# Nanobody mutations at the interface with an ASPIC/UnbV domain-containing protein

The target is an ASPIC/UnbV domain-containing protein from an Acidobacteriota bacterium.

Target sequence: MNGPAYLLRNDGGNADHWMEIKTVGRESNRDGIGARVEVRTGAERQIDEVRSGGSYLSQNDLRLHFGLGSHVMVDEVTLRWPSGRVDRLRKVPANRLIIVEEGKGLVRAQP

Starting nanobody, numbered sequentially rather than by an antibody scheme: QVQLVESGGGLVQPGRSLRLSCAASGYTLRFNDIAWYRQAPGKQRELVASIYVFGATDYADSVKGRFTISRDNGKNTVYLQMNSLKPEDTAVYYCNVWDSDYWGQGTQVTVSS

Modelled complex:
Amino acid sequence: MNGPAYLLRNDGGNADHWMEIKTVGRESNRDGIGARVEVRTGAERQIDEVRSGGSYLSQNDLRLHFGLGSHVMVDEVTLRWPSGRVDRLRKVPANRLIIVEEGKGLVRAQP
Amino acid sequence: QVQLVESGGGLVQPGRSLRLSCAASGYTLRFNDIAWYRQAPGKQRELVASIYVFGATDYADSVKGRFTISRDNGKNTVYLQMNSLKPEDTAVYYCNVWDSDYWGQGTQVTVSS
Repeated sequence: MNGPAYLLRNDGGNADHWMEIKTVGRESNRDGIGARVEVRTGAERQIDEVRSGGSYLSQNDLRLHFGLGSHVMVDEVTLRWPSGRVDRLRKVPANRLIIVEEGKGLVRAQP
Repeated sequence: QVQLVESGGGLVQPGRSLRLSCAASGYTLRFNDIAWYRQAPGKQRELVASIYVFGATDYADSVKGRFTISRDNGKNTVYLQMNSLKPEDTAVYYCNVWDSDYWGQGTQVTVSS
């Protein structure tokens, strides 16, 4: 069907990229509740905090989710732990869960 | 705590090669971004090469094509292969985990005719 011009403008922004981050505390509490996580892609940055919200019965409930738009790679992930420790990772490919342990860095990644 | 030990430096003539090693204890290098830096007398410490957790690498323009950073996960060691060495490569070389303020003693590389 030939639609109006706006159908031709639908350019495939449907392939938005993402990253999920799960924290594992050591000096901080085990789930990393209170950790602040910053994700930077180019000039953009997003910050979120691991919170013990109403659904804390599984570790999947404590994952942070970041939308990356068209970026296929995160330039930098910074984790500031409740203990005051800071951990950083750079050049992390999009579209995966990463599990970061306080003081150790990336301990697991899942596509 | 983290201990980083650099080795493999020495005195060599221009055009020769050296391989530097960075071994770590108390830390798993495979899970972290690692970089080599160098500092010549009277100069600022400068970034030379980086290897990221997922395998990407970056190099300073002055060493691109001559130096190669690599990682051996089985030995918990990061290497810097330095080919076609020039007198301006003379410096103390350090490895560093990018998120840390801790530095080892470094290893001296001297390139002299």

All structures and effects described here come from computed predictions and their comparison, not from measurement.

## The loops around target Arg90

Round 1 applies p.Ile34Leu/p.Trp98Tyr to the starting nanobody. Ile34 in CDR1 has no consistent target contact, while Trp98 in CDR3 rests against target Arg90. Predicted affinity increases, and the variant becomes the baseline, the design on which mutations are made and against which they are judged. Tyr98 keeps the Arg90 contact, Leu34 still has no partner, and binder Phe31 gains contacts with target Lys104 and Gly105. CDR1 may settle differently, though neither mutation can be credited alone.

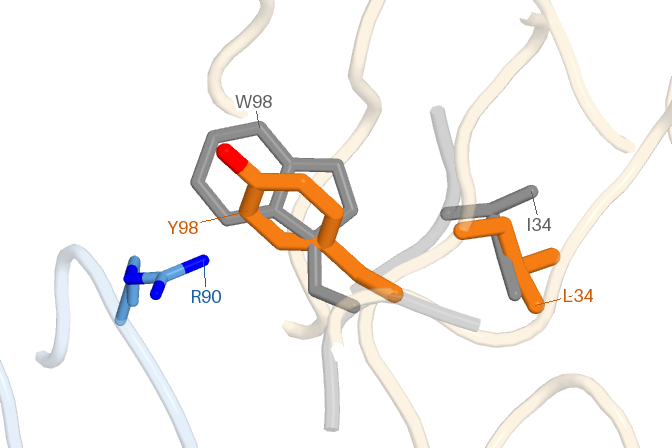
p.Ile34Leu/p.Trp98Tyr with target Arg90; in close-ups, old side chains are gray, new ones orange and target residues blue. Throughout, dashed lines are the polar contacts of just the one model drawn; the text counts only contacts that most of the models share.

Round 2 tests p.Asp33Glu/p.Ala56Asp. Asp33 hydrogen-bonds to the backbone of target Arg90, and Ala56 in CDR2 touches target Lys91. The variant is predicted to bind worse and is set aside. Glu33 trades the backbone bond for a salt bridge with Arg90, while Asp56 only grazes target Met73. Binder Phe31 loses target Lys104 and Gly105 and its backbone hydrogen bond with target Leu106, which probably outweighs the new charge pair.

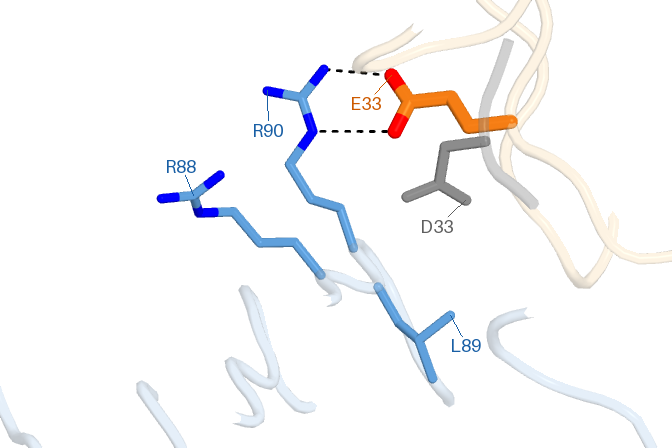
p.Asp33Glu beside target Arg88, Leu89 and Arg90.

## CDR1 and CDR2 around target Lys91 and Leu106

In round 3, p.Asn32Leu/p.Tyr52His replaces an asparagine that hydrogen-bonds to the backbone of target Lys104 and a tyrosine lying against target Arg90 and Lys91. Predicted affinity decreases sharply, so the baseline stays. The nanobody cannot be placed reliably, leaving its new contacts unknown. A leucine side chain cannot form the hydrogen bond, and histidine may cover the long basic side chains less well.

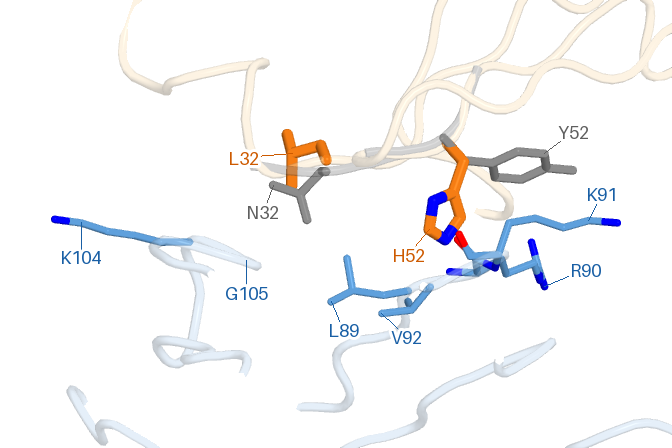
p.Asn32Leu/p.Tyr52His laid onto the baseline pose, with target Arg90, Lys91 and Lys104.

Round 4 introduces p.Phe31Leu/p.Phe54Leu. Phe31 lies along the target from Lys104 to Val107 and pairs its backbone with that of Leu106. Phe54 sits against target Val92, Pro93, Arg96, Leu106 and Ala109. This variant is predicted to bind far worse and is dropped. Its position on the target is uncertain, but since leucine is also hydrophobic, the loss suggests that ring size or shape matters at one or both sites.

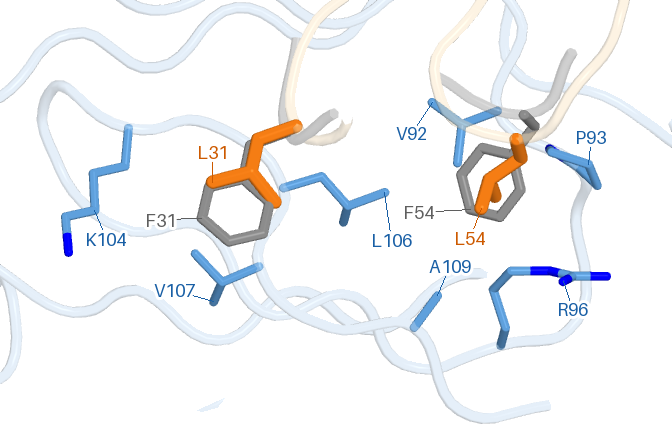
p.Phe31Leu/p.Phe54Leu among target Val92, Pro93, Lys104, Leu106 and Val107.

Round 5 makes p.Tyr52Asn/p.Val53Met in CDR2, where Tyr52 meets target Arg90 and Lys91 and Val53 meets target Leu106. A large decrease in predicted affinity follows, and neither mutation is kept. No dependable binding arrangement emerges. Asparagine may be too small to stand in for the ring, or methionine too long for the space beside Leu106.

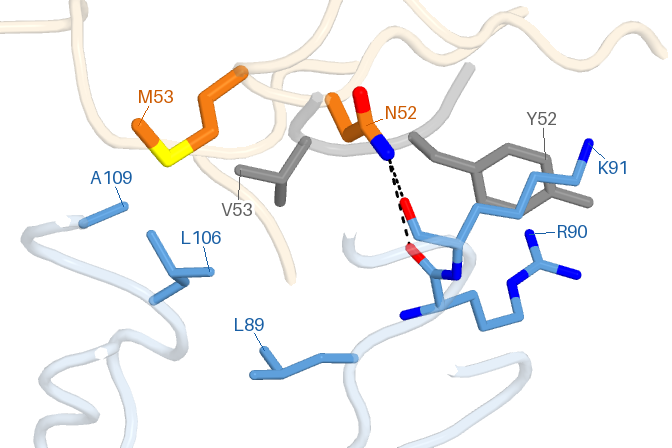
p.Tyr52Asn/p.Val53Met near target Arg90, Lys91 and Leu106.

Round 6 tests p.Asn32Arg/p.Ala56Ile. Asn32 bonds to the backbone of target Lys104, and Ala56 touches target Lys91. The variant is predicted to bind better and becomes the baseline. Arg32 forms a salt bridge with target Asp87 and lies against target Lys104 and Gly105, while Ile56 retains the Lys91 contact. Elsewhere, binder Tyr27 gains a hydrogen bond to the Lys104 backbone and binder Val53 reaches target Leu89, although binder Phe31 loses its packing against target Leu106. The new charge pair is a plausible cause, but the larger hydrophobic side chain at position 56 may also contribute.

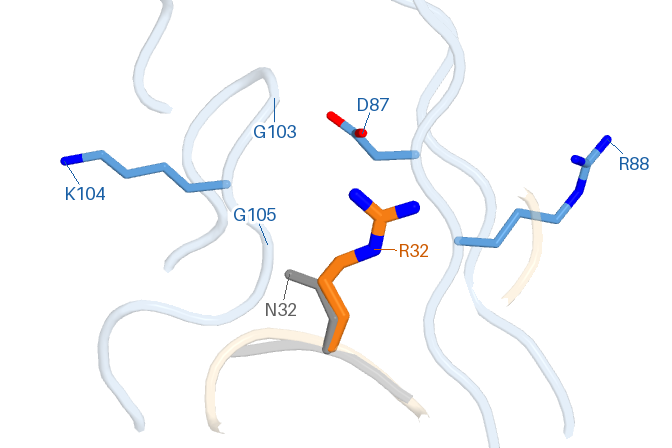
p.Asn32Arg with target Asp87, Lys104 and Gly105.

Round 7 brings p.Tyr52Glu/p.Phe54Tyr. Tyr52 covers target Arg90 and Lys91, and Phe54 occupies the largely nonpolar patch around target Val92, Pro93 and Leu106. Predicted affinity decreases greatly, and the pair is discarded. The modelled complex is too uncertain to assign contacts. Glutamate complements the nearby charges but gives up the ring, and the added hydroxyl at position 54 may be hard to accommodate.

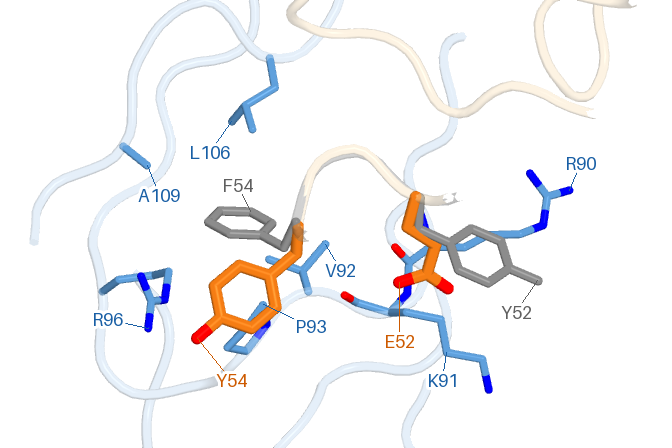
p.Tyr52Glu/p.Phe54Tyr superimposed on the baseline pose, with target Arg90, Lys91, Pro93 and Leu106.

In round 8, p.Arg32Lys/p.Asp58Asn changes the arginine that engages target Asp87, Lys104 and Gly105, along with an aspartate that only brushes target Lys91. The result is predicted to bind far worse and is not retained. Its placement is unresolved. Lysine keeps the positive charge but may lack the reach and hydrogen-bonding geometry of arginine. Removing a negative charge near this basic surface could also be costly.

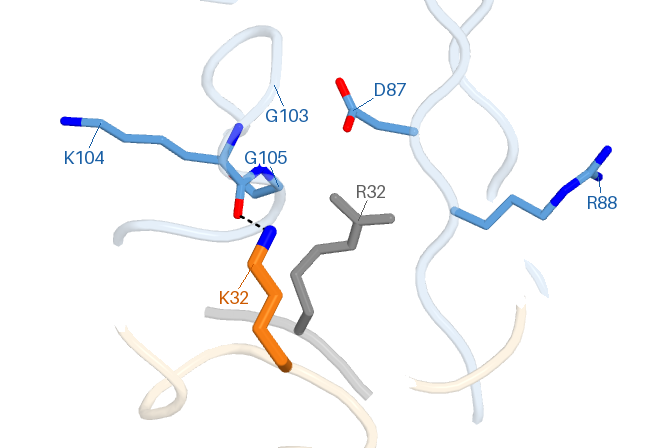
p.Arg32Lys beside target Asp87, Lys104 and Gly105.

## CDR3 near target Arg90

Round 9 introduces p.Tyr98Glu/p.Ser100Thr. In the current baseline, Tyr98 makes only marginal contact with target Arg90, and Ser100 has no consistent partner. Predicted affinity increases, and both mutations join the baseline. Glu98 and Thr100 are no more engaged than their predecessors, but binder Arg32 gains hydrogen bonds to the backbones of target Gly103 and Lys104. Contacts at the mutated sites do not explain the gain, although longer-range attraction between glutamate and the basic surface might.

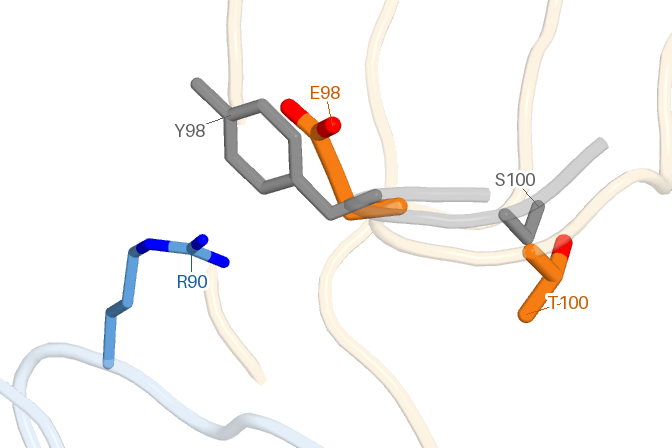
p.Tyr98Glu/p.Ser100Thr with target Arg90.

## CDR1 and CDR2 along the target strands

Round 10 makes p.Phe54His/p.Ile56Asn. Phe54 contacts the patch around target Pro93 and Leu106, and Ile56 leans on target Lys91. The variant is predicted to bind much worse, leaving the baseline in place. No trustworthy pose is obtained. Both mutations put polar groups where nonpolar side chains met the target, which probably weakens hydrophobic packing.

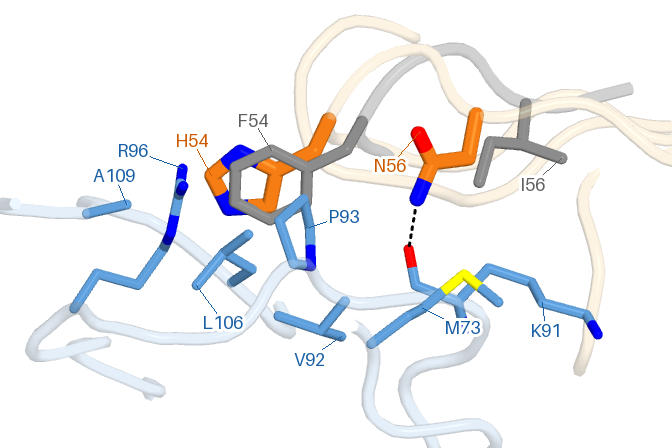
p.Phe54His/p.Ile56Asn among target Lys91, Val92, Pro93 and Leu106.

Round 11 tests p.Phe31Tyr/p.Asp58Glu. Phe31 spans target Lys104 to Val107, again including Leu106 in this baseline, while Asp58 skims target Lys91. Predicted affinity is essentially unchanged, and the mutations are not adopted. Tyr31 preserves the backbone bond with Leu106 and the neighboring contacts, though not the packing against Leu106 itself. Glu58 forms a salt bridge with Lys91. The effects may cancel, or each may be small.

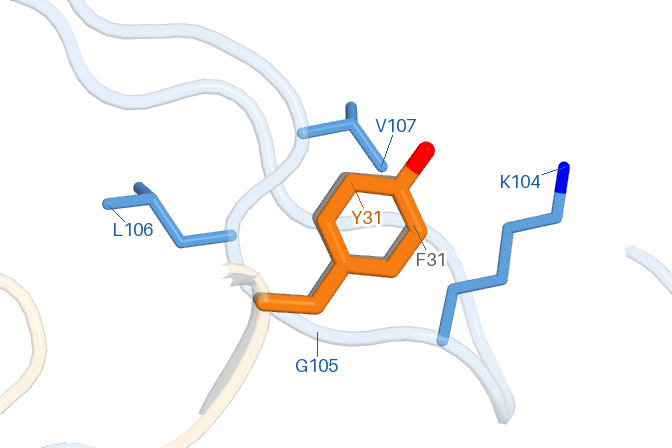
p.Phe31Tyr along target Lys104, Gly105, Leu106 and Val107.

Round 12 applies p.Arg32Tyr/p.Ile56Arg. Arg32 pairs with target Asp87 and bonds to the backbones of target Gly103 and Lys104, and Ile56 touches target Lys91. Predicted affinity decreases steeply, and the variant is dropped. The nanobody has no well-defined position. Tyrosine cannot reproduce the salt bridge, and Arg56 may be repelled by Lys91, so either mutation could be responsible.

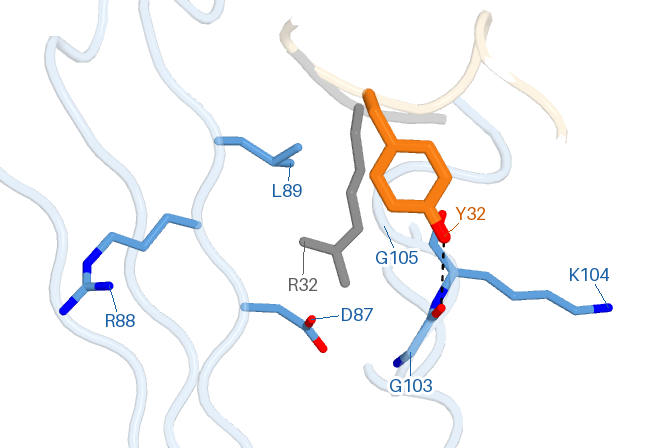
p.Arg32Tyr near target Asp87, Gly103 and Lys104.

In round 13, the mutations are p.Phe31Met/p.Asp33Gly. Phe31 lines target Lys104 to Val107, and Asp33 now holds target Arg90 through both a backbone hydrogen bond and a salt bridge. The variant is predicted to bind worse and is not kept. Met31 retains the backbone pairing and most of the packing, losing Val107, whereas Gly33 has no lasting contact. Binder Arg32 and Val53 also lose packing against target Lys104 and Leu89, respectively. Releasing Arg90 is a likely cost, though its effect is not isolated.

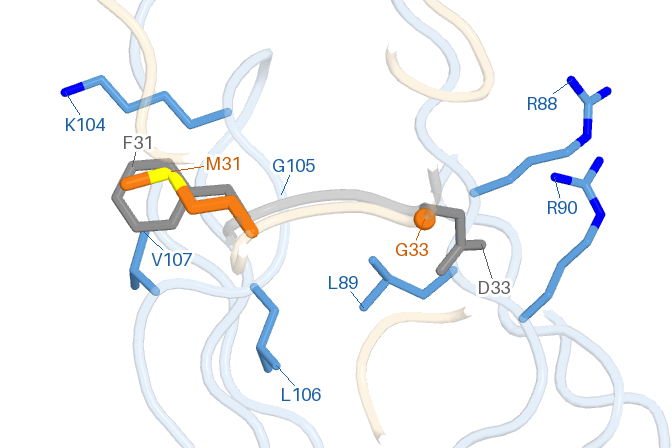
p.Phe31Met/p.Asp33Gly with target Arg90 and Lys104 to Val107.

Round 14 introduces p.Tyr52Leu/p.Phe54Leu, replacing the ring against target Arg90 and Lys91 and the ring on the patch around target Pro93. A large decrease in predicted affinity leaves the baseline unchanged. The new contacts cannot be read with confidence, but hydrophobicity alone appears insufficient to replace this aromatic pair.

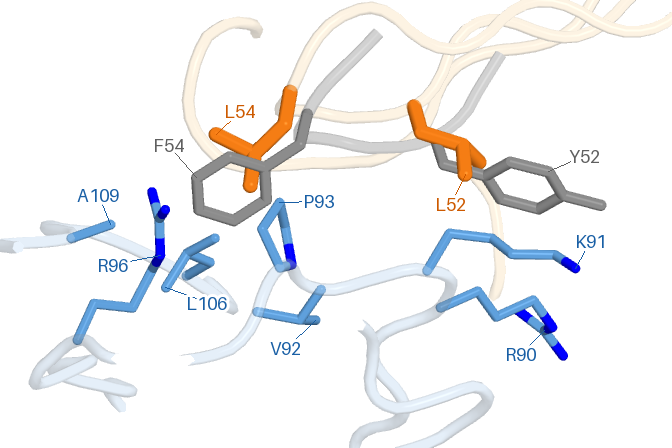
p.Tyr52Leu/p.Phe54Leu beside target Arg90, Lys91, Pro93 and Leu106.

## CDR3 and its neighbors at target Arg88 and Arg90

Round 15 tests p.Tyr27Pro/p.Asp99Glu. Tyr27 touches target Lys104 and bonds to its backbone, while Asp99 forms salt bridges with target Arg88 and Arg90. The variant is predicted to bind far worse and is discarded. Pro27 makes no stable contact, and Glu99 bridges only to Arg90. Binder Phe31 also loses target Lys104, Gly105 and the backbone bond with Leu106. Proline may distort CDR1, and the longer acid may fit less well between the arginines.

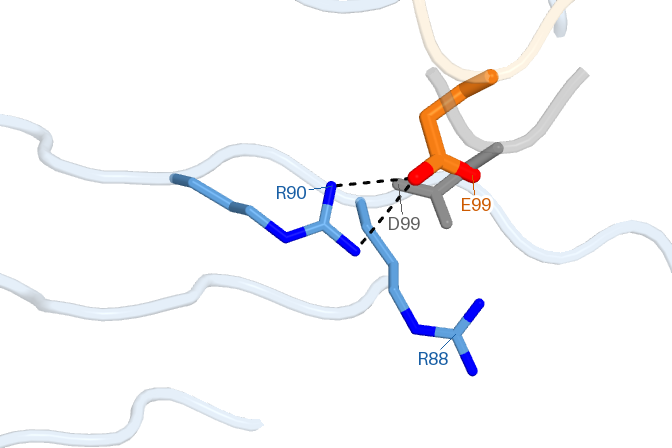
p.Asp99Glu with target Arg88 and Arg90.

Round 16 makes p.Phe54Asp/p.Asp99Phe. Phe54 rests on the patch around target Pro93, and Asp99 pairs with target Arg88 and Arg90. Predicted affinity decreases sharply, so neither mutation is carried forward. The binding geometry is uncertain, but both sites are plausibly mismatched, with a charge facing nonpolar surface and an uncharged ring facing the arginines.

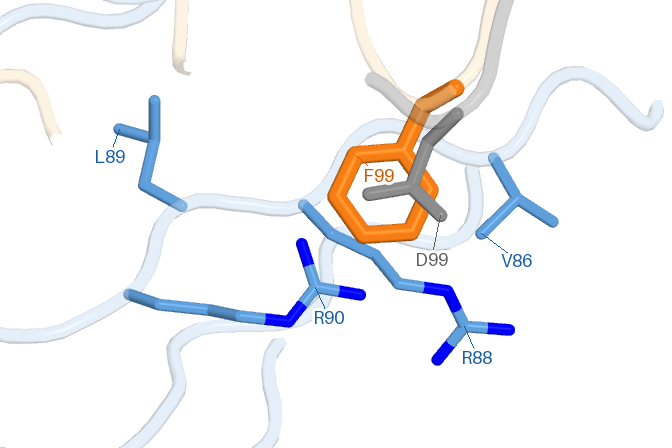
p.Asp99Phe laid onto the baseline pose, near target Arg88 and Arg90.

Round 17 brings p.Val53Pro/p.Glu98Lys. Val53 contacts target Leu89 and Leu106, while Glu98 scarcely reaches target Arg90. This variant is predicted to bind worse, and the baseline stands. Pro53 loses both leucines and, like Lys98, only grazes Arg90. Binder Tyr27 loses its backbone bond to target Lys104, binder Phe31 leaves target Lys104 and Gly105 and gains target Arg108, and binder Arg32 bonds to the Leu106 backbone. Lost hydrophobic packing and charge repulsion may both contribute.

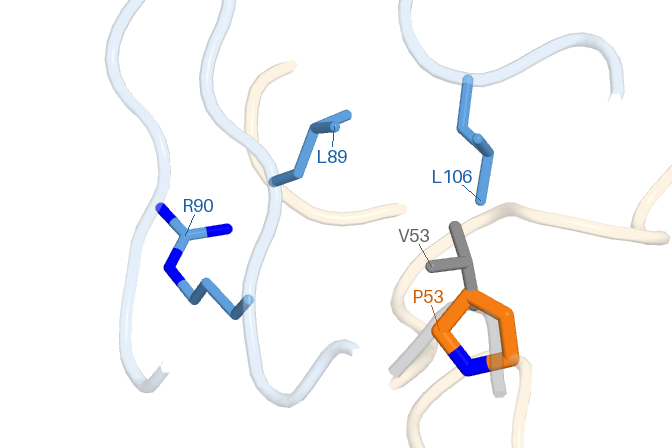
p.Val53Pro beside target Leu89, Arg90 and Leu106.

## Aromatic positions in CDR1 and CDR2

Round 18 applies p.Phe31Ser/p.Tyr52Lys. Phe31 runs along target Lys104 to Val107, and Tyr52 lies against target Arg90 and Lys91. Predicted affinity decreases greatly, and the pair is set aside. Ser31 keeps the backbone pairing with target Leu106 and adds a hydrogen bond to that backbone, but its packing shrinks to Gly105. Lys52 still meets Arg90 and Lys91, while binder Arg32 loses its bond to the Lys104 backbone. Reduced packing and crowding of positive charges are likely causes.

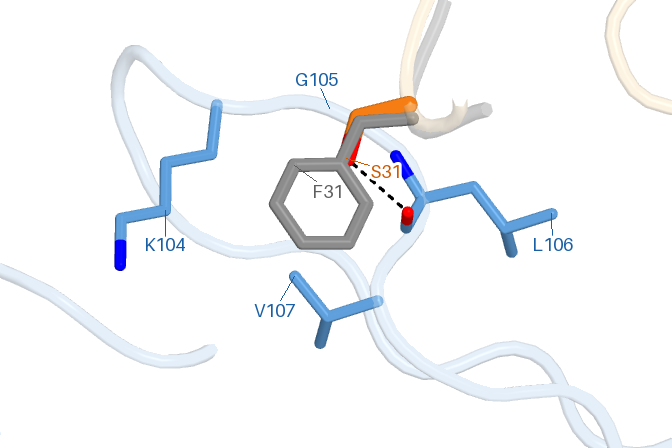
p.Phe31Ser along target Lys104 to Val107.

Round 19 tests p.Tyr27Glu/p.Phe54Leu. Tyr27 engages target Lys104, and Phe54 contacts target Val92, Pro93, Arg96, Leu106 and Ala109. The variant is predicted to bind worse and is not adopted. Glu27 has no consistent partner, and Leu54 no longer reaches Val92 or Arg96. Binder Ile56 gains Pro93, but binder Arg32 and Asp33 lose their salt bridges, and binder Val53 loses target Leu89. Less complete coverage of the patch, together with the lost Tyr27 contact, may loosen the wider interface.

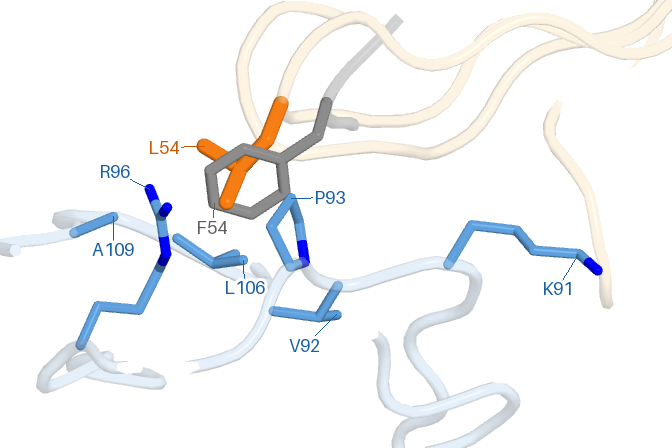
p.Phe54Leu among target Val92, Pro93, Arg96, Leu106 and Ala109.

## The whole interface

The best design is the baseline established in round 9. It carries p.Asn32Arg/p.Ile34Leu/p.Ala56Ile/p.Trp98Glu/p.Ser100Thr, has a confidently modelled interface, and is predicted to bind far better than the starting nanobody.

Final sequence: QVQLVESGGGLVQPGRSLRLSCAASGYTLRFRDLAWYRQAPGKQRELVASIYVFGITDYADSVKGRFTISRDNGKNTVYLQMNSLKPEDTAVYYCNVEDTDYWGQGTQVTVSS

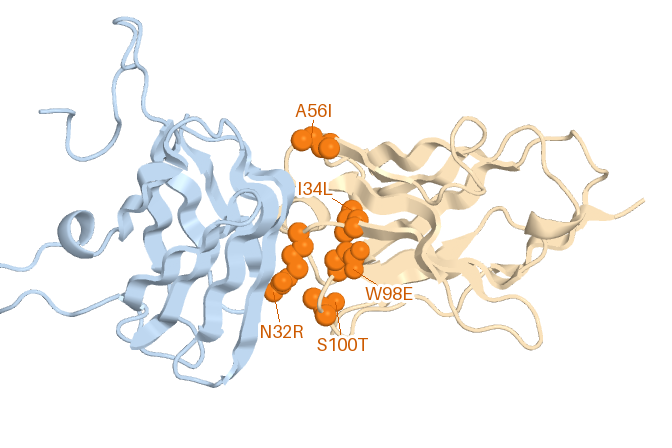
The final complex, with the target pale blue, the binder pale orange and side chains that differ from the start as orange spheres.

Because mutations are tested in pairs, preferences at single positions are inferences. In CDR1, the predictions favor Arg32 reaching target Asp87 and the backbones of target Gly103 and Lys104, supported by binder Tyr27. Position 31 suits an aromatic residue, phenylalanine or apparently tyrosine, with its backbone paired to target Leu106.

In CDR2, they favor Phe54 on the patch around target Pro93, Tyr52 against target Arg90 and Lys91, and branched nonpolar side chains at positions 53 and 56. Short acids suit the target's arginines, with binder Asp33 at Arg90 and binder Asp99 at both Arg88 and Arg90. Position 98 needs no ring and accepts glutamate.

The predictions disfavor smaller or more polar replacements at binder positions 52 and 54, proline at 27 or 53, and positive charge at 52, 56 or 98. They also favor preserving the existing packing and backbone hydrogen bonds over adding a salt bridge at their expense.